Student: How does a binder grip a largely helical surface where alanines and leucines lie among charged side chains? Our target is a putative zinc-binding protein from Pseudomonadota, and the design is a 94-residue minibinder.

Target: MTHHHNHLPLVYSCSGCSSAAQLANHLAVKLDRAGLAEMSCIAGIGGGVPSLVRKAQEAQAAGRPIMALDGCALACVQACLDSRQVQASVHVQLQKLGVKKVYHEGFVPDQAGALFDRLAAQALELSSRAAGEEAKGCGGHGGCACAA

Starting binder: SRFHRRFRRILRELRREADPGDEDVQKIIDQLERLFEIIRKNENVNVRAAERYLDSLERDAEKAKEDSRRVARRKIREIKRALREMDRRRRRRQ

The predicted pose of the binder on its target:
């Protein structure tokens, strides 16, 4: 009876070789390991793996938040999700946050920490907002305007 | 609210007791302040997710100097207890 109480965001990250893509993957894994999001496979979305596509589509339909972490302007995660009619609740493009794309090198640990703090707070806020909307049901009047 | 007052008090104590020169503990304080803002803005905070976030901060505290590490971990545990108490009060209203 409580099959829709999962408010933990799904998180998808790009998987390229640049420092920005590696950072996006690192952040998604860290969010998952911290219990702030559930990481799912973007390759399955792009490749059309039925169970993985269905998971993303059902999450959207149920109001479960979806976070898309792209390393660069190519926005491969967003494109994969779009191809399966899934719209992310939050789309993060790391280059817009000052991350430089460098090939053959890793990401900067201090920058990763700061970005993790920001994303962790977003994940918590998304799950809390979703929980609040479920508690209100269809009878709620105020909506989430006060959450701004 | 009782939870908000308690959380704010714990943060104030942590700022007073922690080494201002310990970058690791100062980052944790900043993260706790951001958590406080999220909880204040969201009437139905996801207590389980908030506890997991606090668990992550407690692990990050391992990087701080011994004295600051000890204080930070203690204060984070106090916040977790306050969250559980708030959650129990909400559940009793159901």
């Amino acid at each position: 009876m409580t099959h829709h109480h999962n408010h933990l965001p799904l998180v998808y990250s790009c998987s390229g070789c640049s420092s920005a893509a590696q950072l996006a993957n690192h952040l998604a894994v860290k969010l998952d390991r911290a219990g702030l999001a559930e990481m799912s496979c973007i390759a399955g979305i792009g490749g059309g793996v039925p169970s993985l596509v269905r998971k993303a589509q059902e999450a959207q339909a149920a109001g479960r938040p979806i976070m898309a972490l792209d390393g660069c302007a190519l926005a491969c995660v967003q494109a994969c999700l779009d191809s399966r009619q899934v719209q992310a609740s939050v789309h993060v493009q790391l280059q817009k946050l000052g991350v430089k794309k460098v090939y053959h090198e890793g990401f900067v640990p201090d920058q990763a920490g700061a970005l993790f703090d920001r994303l962790a707070a977003q994940a918590l806020e998304l799950s809390s907002r979703a929980a609040g909307e479920e508690a209100k049901g269809c009878g709620g009047h105020g909506g989430c305007a006060c959450a701004a | 609210s009782r939870f908000h007052r308690r959380f704010r008090r714990i943060l104030r104590e942590l700022r007073r007791e922690a080494d201002p020169g310990d970058e690791d503990v100062q980052k944790i304080i900043d993260q706790l302040e951001r958590l406080f803002e999220i909880i204040r803005k969201n009437e139905n905070v996801n207590v389980r997710a908030a506890e997991r976030y606090l668990d992550s901060l407690e692990r990050d505290a391992e990087k701080a100097k011994e004295d600051s590490r000890r204080v930070a971990r203690r204060k984070i545990r106090e916040i977790k207890r306050a969250l559980r108490e708030m959650d129990r009060r909400r559940r009793r209203r159901q």

Tutor: It has to cover nonpolar groups without stranding charges away from water. All structures and outcomes here come from computation, not experiment. Each mutant is compared with the parent sequence, the best design so far, and residues are the binder's unless marked as the target's.

Student: V45 grazes target S128, R52 hydrogen-bonds to target G35's backbone, and Y53 rests on target L36 and A120. I'm curious whether V45N, R52K and Y53I leave the target bound more firmly.

Tutor: No, less firmly, in the prediction, and no reliable pose emerges. The shorter lysine and isoleucine may fall short of their partners.

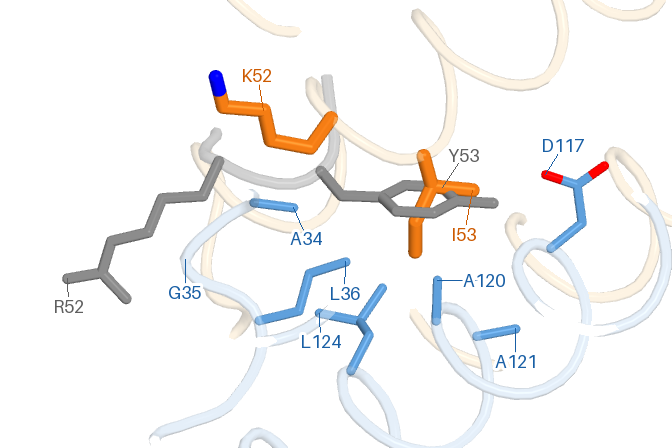
Y53I and R52K near target G35, L36 and A120, with old side chains gray, new ones orange and target residues blue. Here and below, any dashes link polar atoms that lie close in one sampled model; only those that persist from model to model count as bonds in the text.

Student: K27 has no steady partner, N42 touches target S128, and Y53 sits as before. Briefly: K27R, N42H, Y53F and binding?

Tutor: A predicted improvement, so all three are kept. R27 brushes target G113 and D117, H42 adds target R129, and F53 adds target A121 and L124. Losing the hydroxyl may let the ring settle onto this nonpolar patch, though no substitution is tested alone.

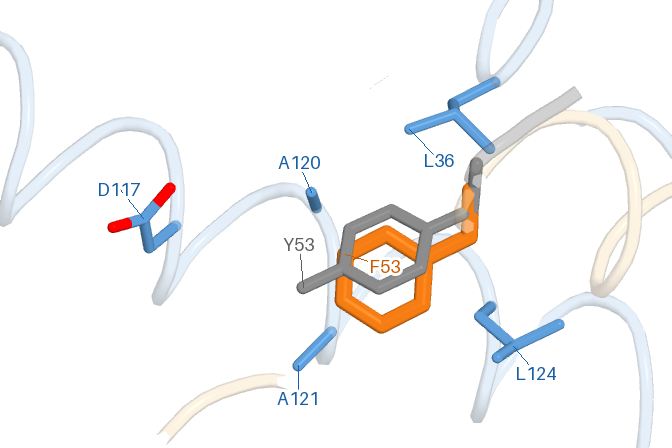
Y53F beside target L36, A120, A121 and L124.

Student: In helix 2, Q31 hydrogen-bonds to target D117's backbone and R34 leans on target A121. Is binding impaired by Q31W and R34M?

Tutor: Yes, severely, the prediction says, with no dependable pose. Bulky tryptophan may be unable to reproduce glutamine's hydrogen bond.

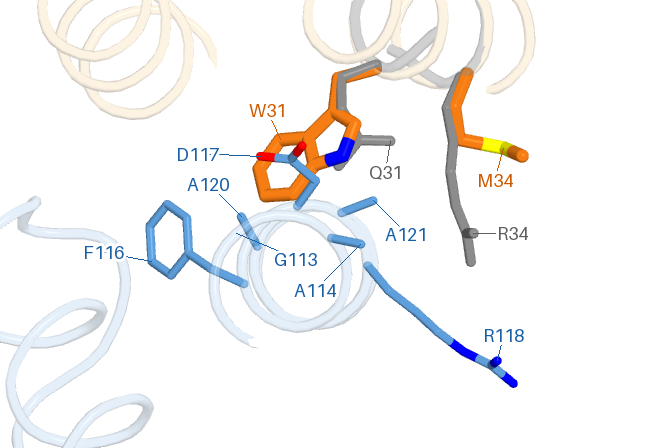
Q31W and R34M laid onto the parent's pose, near target D117 and A121.

Student: L35 contacts target L124, while loop residue N46 touches target S127 and makes a backbone hydrogen bond to target S128. Tighter or looser after L35F and N46Y?

Tutor: Much looser, as modelled, and the binder's placement is uncertain. Two aromatic rings may crowd a close fit.

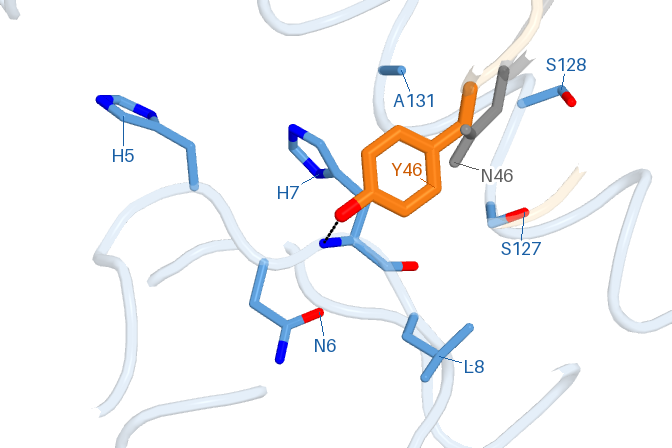
N46Y near target H7, S127, S128 and A131.

Student: Q31 bonds to target D117, and D60 in helix 3 puts a like charge near that aspartate. What's the likely effect of Q31Y and D60I?

Tutor: Likely a large loss, without a convincing pose. Any relief of repulsion may be outweighed by another aromatic ring at position 31.

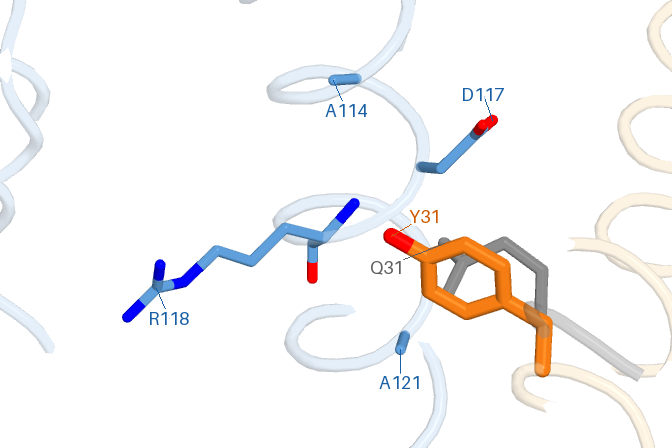
Q31Y near target D117, R118 and A121.

Student: In the loop, N44 skims target S128, A131, G132 and A135, and V45 grazes target S128. Do N44H and V45P hold the target more firmly?

Tutor: Yes, more firmly by prediction, and both join the parent sequence. H44 settles against target A135, while P45 still only grazes target S128. Proline may stiffen the loop in a useful shape.

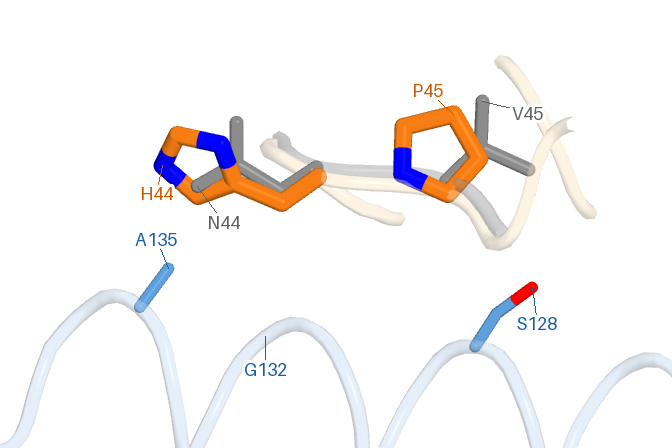
N44H and V45P near target S128, G132 and A135.

Student: K41 in helix 2 forms a salt bridge with target E125, and loop residue E43 brushes target K136. Briefly: K41R, E43M and binding?

Tutor: They're predicted to impair it. R41 keeps the bridge, but M43 finds no steady partner and R34 leaves target A121. The glutamate may have supplied a helpful attraction to target K136.

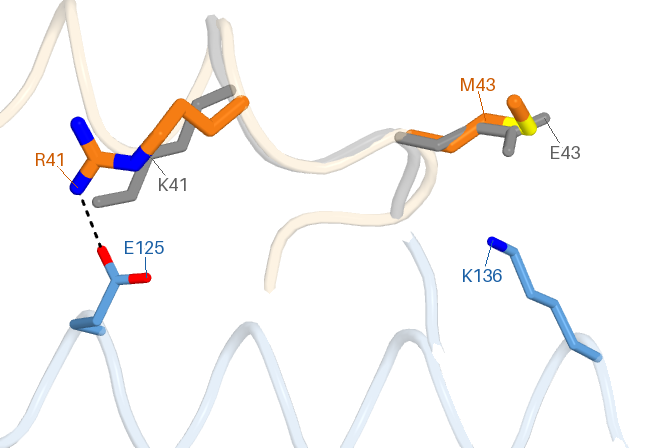
K41R and E43M with target E125 and K136.

Student: E43 lies by target K136, N46 holds target S127 and S128, and F53 covers the nonpolar patch. Is binding impaired by E43M, N46L and F53H?

Tutor: Yes, greatly, by computation, and no trustworthy pose results. Polar histidine probably suits that patch poorly, though either loop substitution could contribute.

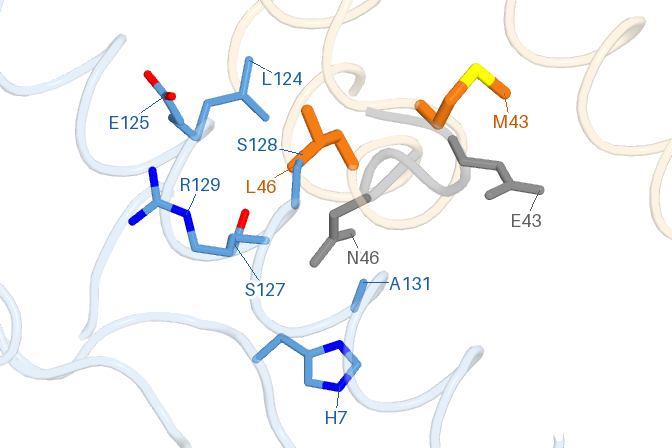
N46L and E43M laid onto the parent's pose, near target S127, S128 and R129.

Student: H42 lies against target E125, S128 and R129, and H44 against target A135. Tighter or looser after H42E and H44L?

Tutor: Far looser is the expectation, with no clear pose. Glutamate might be repelled by target E125, despite the neighboring arginine.

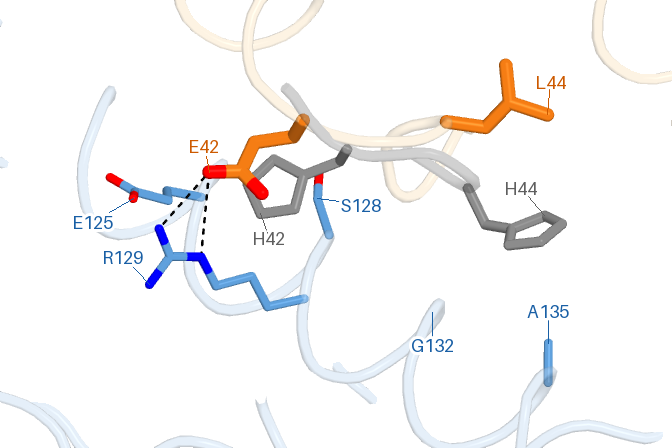
H42E and H44L near target E125, R129 and A135.

Student: I38 in helix 2 covers target A121, L124 and E125. P45 grazes target S128, and A49 in helix 3 skims target L36, L124 and S127. What's the likely effect of I38V, P45L and A49L?

Tutor: Likely a large loss. Both leucines reach target L124, and L49 also meets target L36, but V38 loses target A121 and F53 loses target L124. The added bulk may displace better packing.

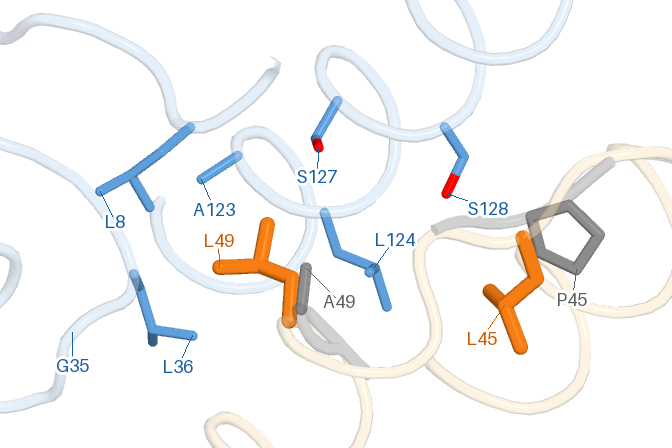
A49L and P45L near target L36, L124 and S128.

Student: With H42 on target E125, S128 and R129, and A49 just reaching the nonpolar patch, do H42D and A49Y give a firmer hold?

Tutor: No, a much weaker one in the model. Y49 contacts target L8, P9, L36, A123, L124 and S127, hydrogen-bonding to target L36's backbone. Yet D42 only grazes target S128, and K41's salt bridge and N46's backbone bond disappear. The acid may repel target E125, or the ring may wedge the partners apart.

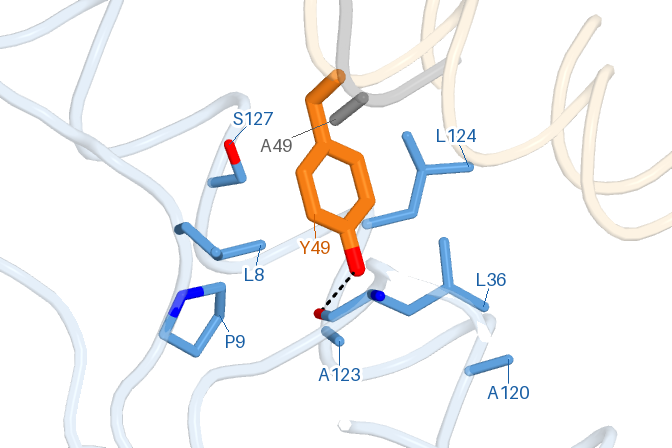
A49Y among target L8, P9, L36 and L124.

Student: I38 still covers target A121, L124 and E125. Briefly: I38A and binding?

Tutor: It sharply impairs predicted binding, leaving no reliable pose. This substitution stands alone, so the loss belongs to position 38. Alanine is probably too small to fill that space.

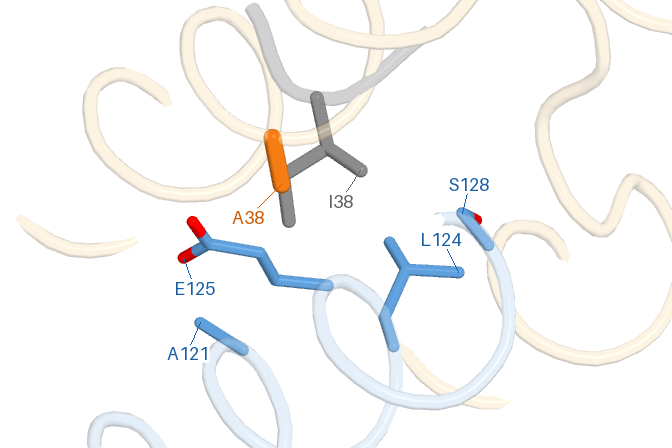
I38A facing target A121, L124 and E125.

Student: S56 in helix 3 scarcely reaches target A34 and F116. Is binding impaired by S56H?

Tutor: Not at all; it's predicted to be enhanced, and S56H is carried forward. H56 rests against target F116, its ring plausibly spanning a gap that serine leaves open.

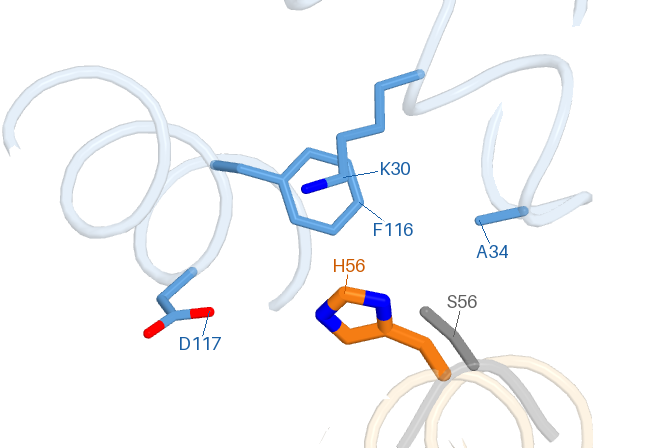
S56H near target A34, F116 and D117.

Student: P45 grazes target S128, and D60 remains near target D117. Tighter or looser after P45H and D60H?

Tutor: Much looser, as computed. H45 brushes target A131 and G132, and H60 has no steady partner. H42 gains a hydrogen bond to target E125, but H44 leaves target A135 and N46 loses its backbone bond, suggesting that the loop shifts.

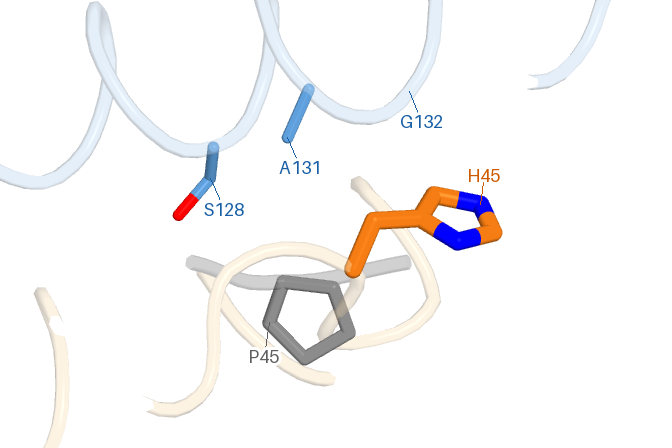
P45H near target S128, A131 and G132.

Student: F53 covers target L36, A120, A121 and L124, and H56 touches target F116. What's the likely effect of F53S and H56F?

Tutor: Likely a loss. F56 reaches target K30, A34 and F116, and R27, K41 and H44 gain contacts, but S53 merely grazes target L36. Uncovering the nonpolar patch probably outweighs those gains.

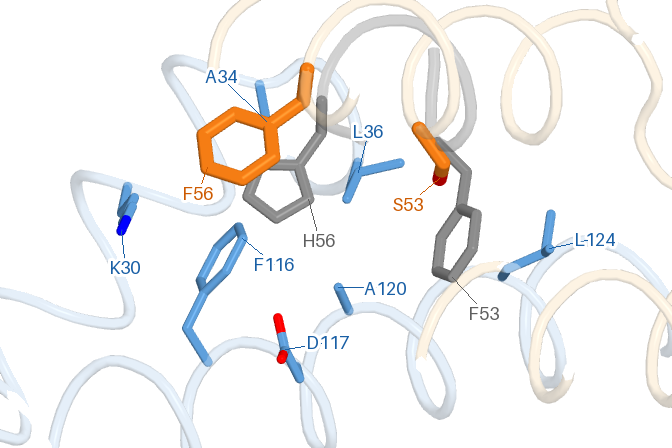
H56F and F53S near target K30, A34, L36 and F116.

Student: In helix 2, V25 has no steady target contact and L35 now only skims target L124. Would V25A and L35V leave the target bound more firmly?

Tutor: Yes, more firmly, the model suggests, and both stay. V35 and A50 sit against target L124 and H44 adds target G132, although Q31 loses its hydrogen bond. Smaller valine may let the helices seat more closely. A25 has no steady partner, so the contacts don't explain any part it plays.

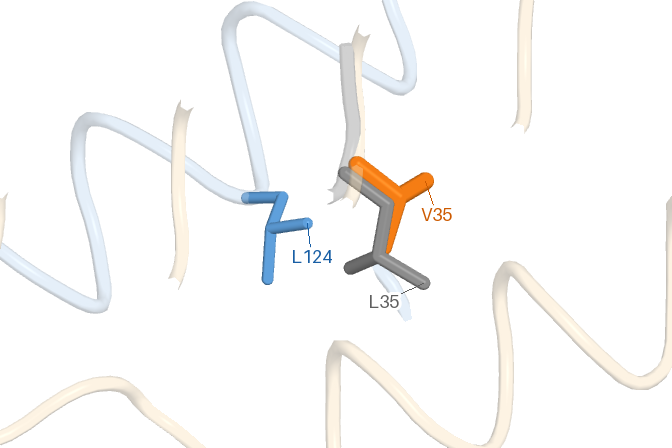
L35V beside target L124.

Student: Which design comes out best overall?

Tutor: That one, with a confidently modelled interface and far better predicted binding than the start. It carries V25A, K27R, L35V, N42H, N44H, V45P, Y53F and S56H.

Final binder: SRFHRRFRRILRELRREADPGDEDAQRIIDQLERVFEIIRKHEHPNVRAAERFLDHLERDAEKAKEDSRRVARRKIREIKRALREMDRRRRRRQ

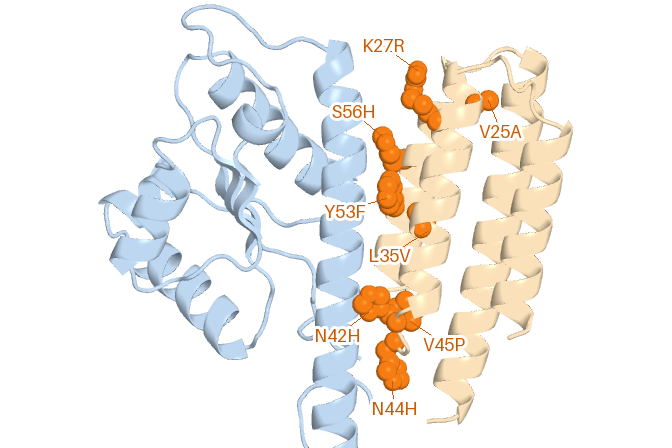
The whole final complex, with the target pale blue, the binder pale orange and side chains that differ from the start as orange spheres.

Student: So what does this target want from a binder?

Tutor: The predictions favor a closely fitted nonpolar center, with V35, I38, A50 and F53 over target A120, A121 and L124. Beside it they favor histidine at 56, which in the final model touches target F116 and hydrogen-bonds to target D117. Only positions 38 and 56 are tested singly, so the other preferences are less certain.

Around that center, the favored side chains are polar: Q31 against target D117, K41 paired with target E125, and R52 bonded to target G35's backbone. In the loop, H42, H44 and N46 follow the target helix from E125 to A135, perhaps steadied by the binder's P45.

The predictions disfavor shrinking I38, and mutants that replace F53 with a polar residue, put an acid at 42, or add bulk at 31, 45, 46 or 49. New contacts can accompany weaker predicted binding when established ones are lost.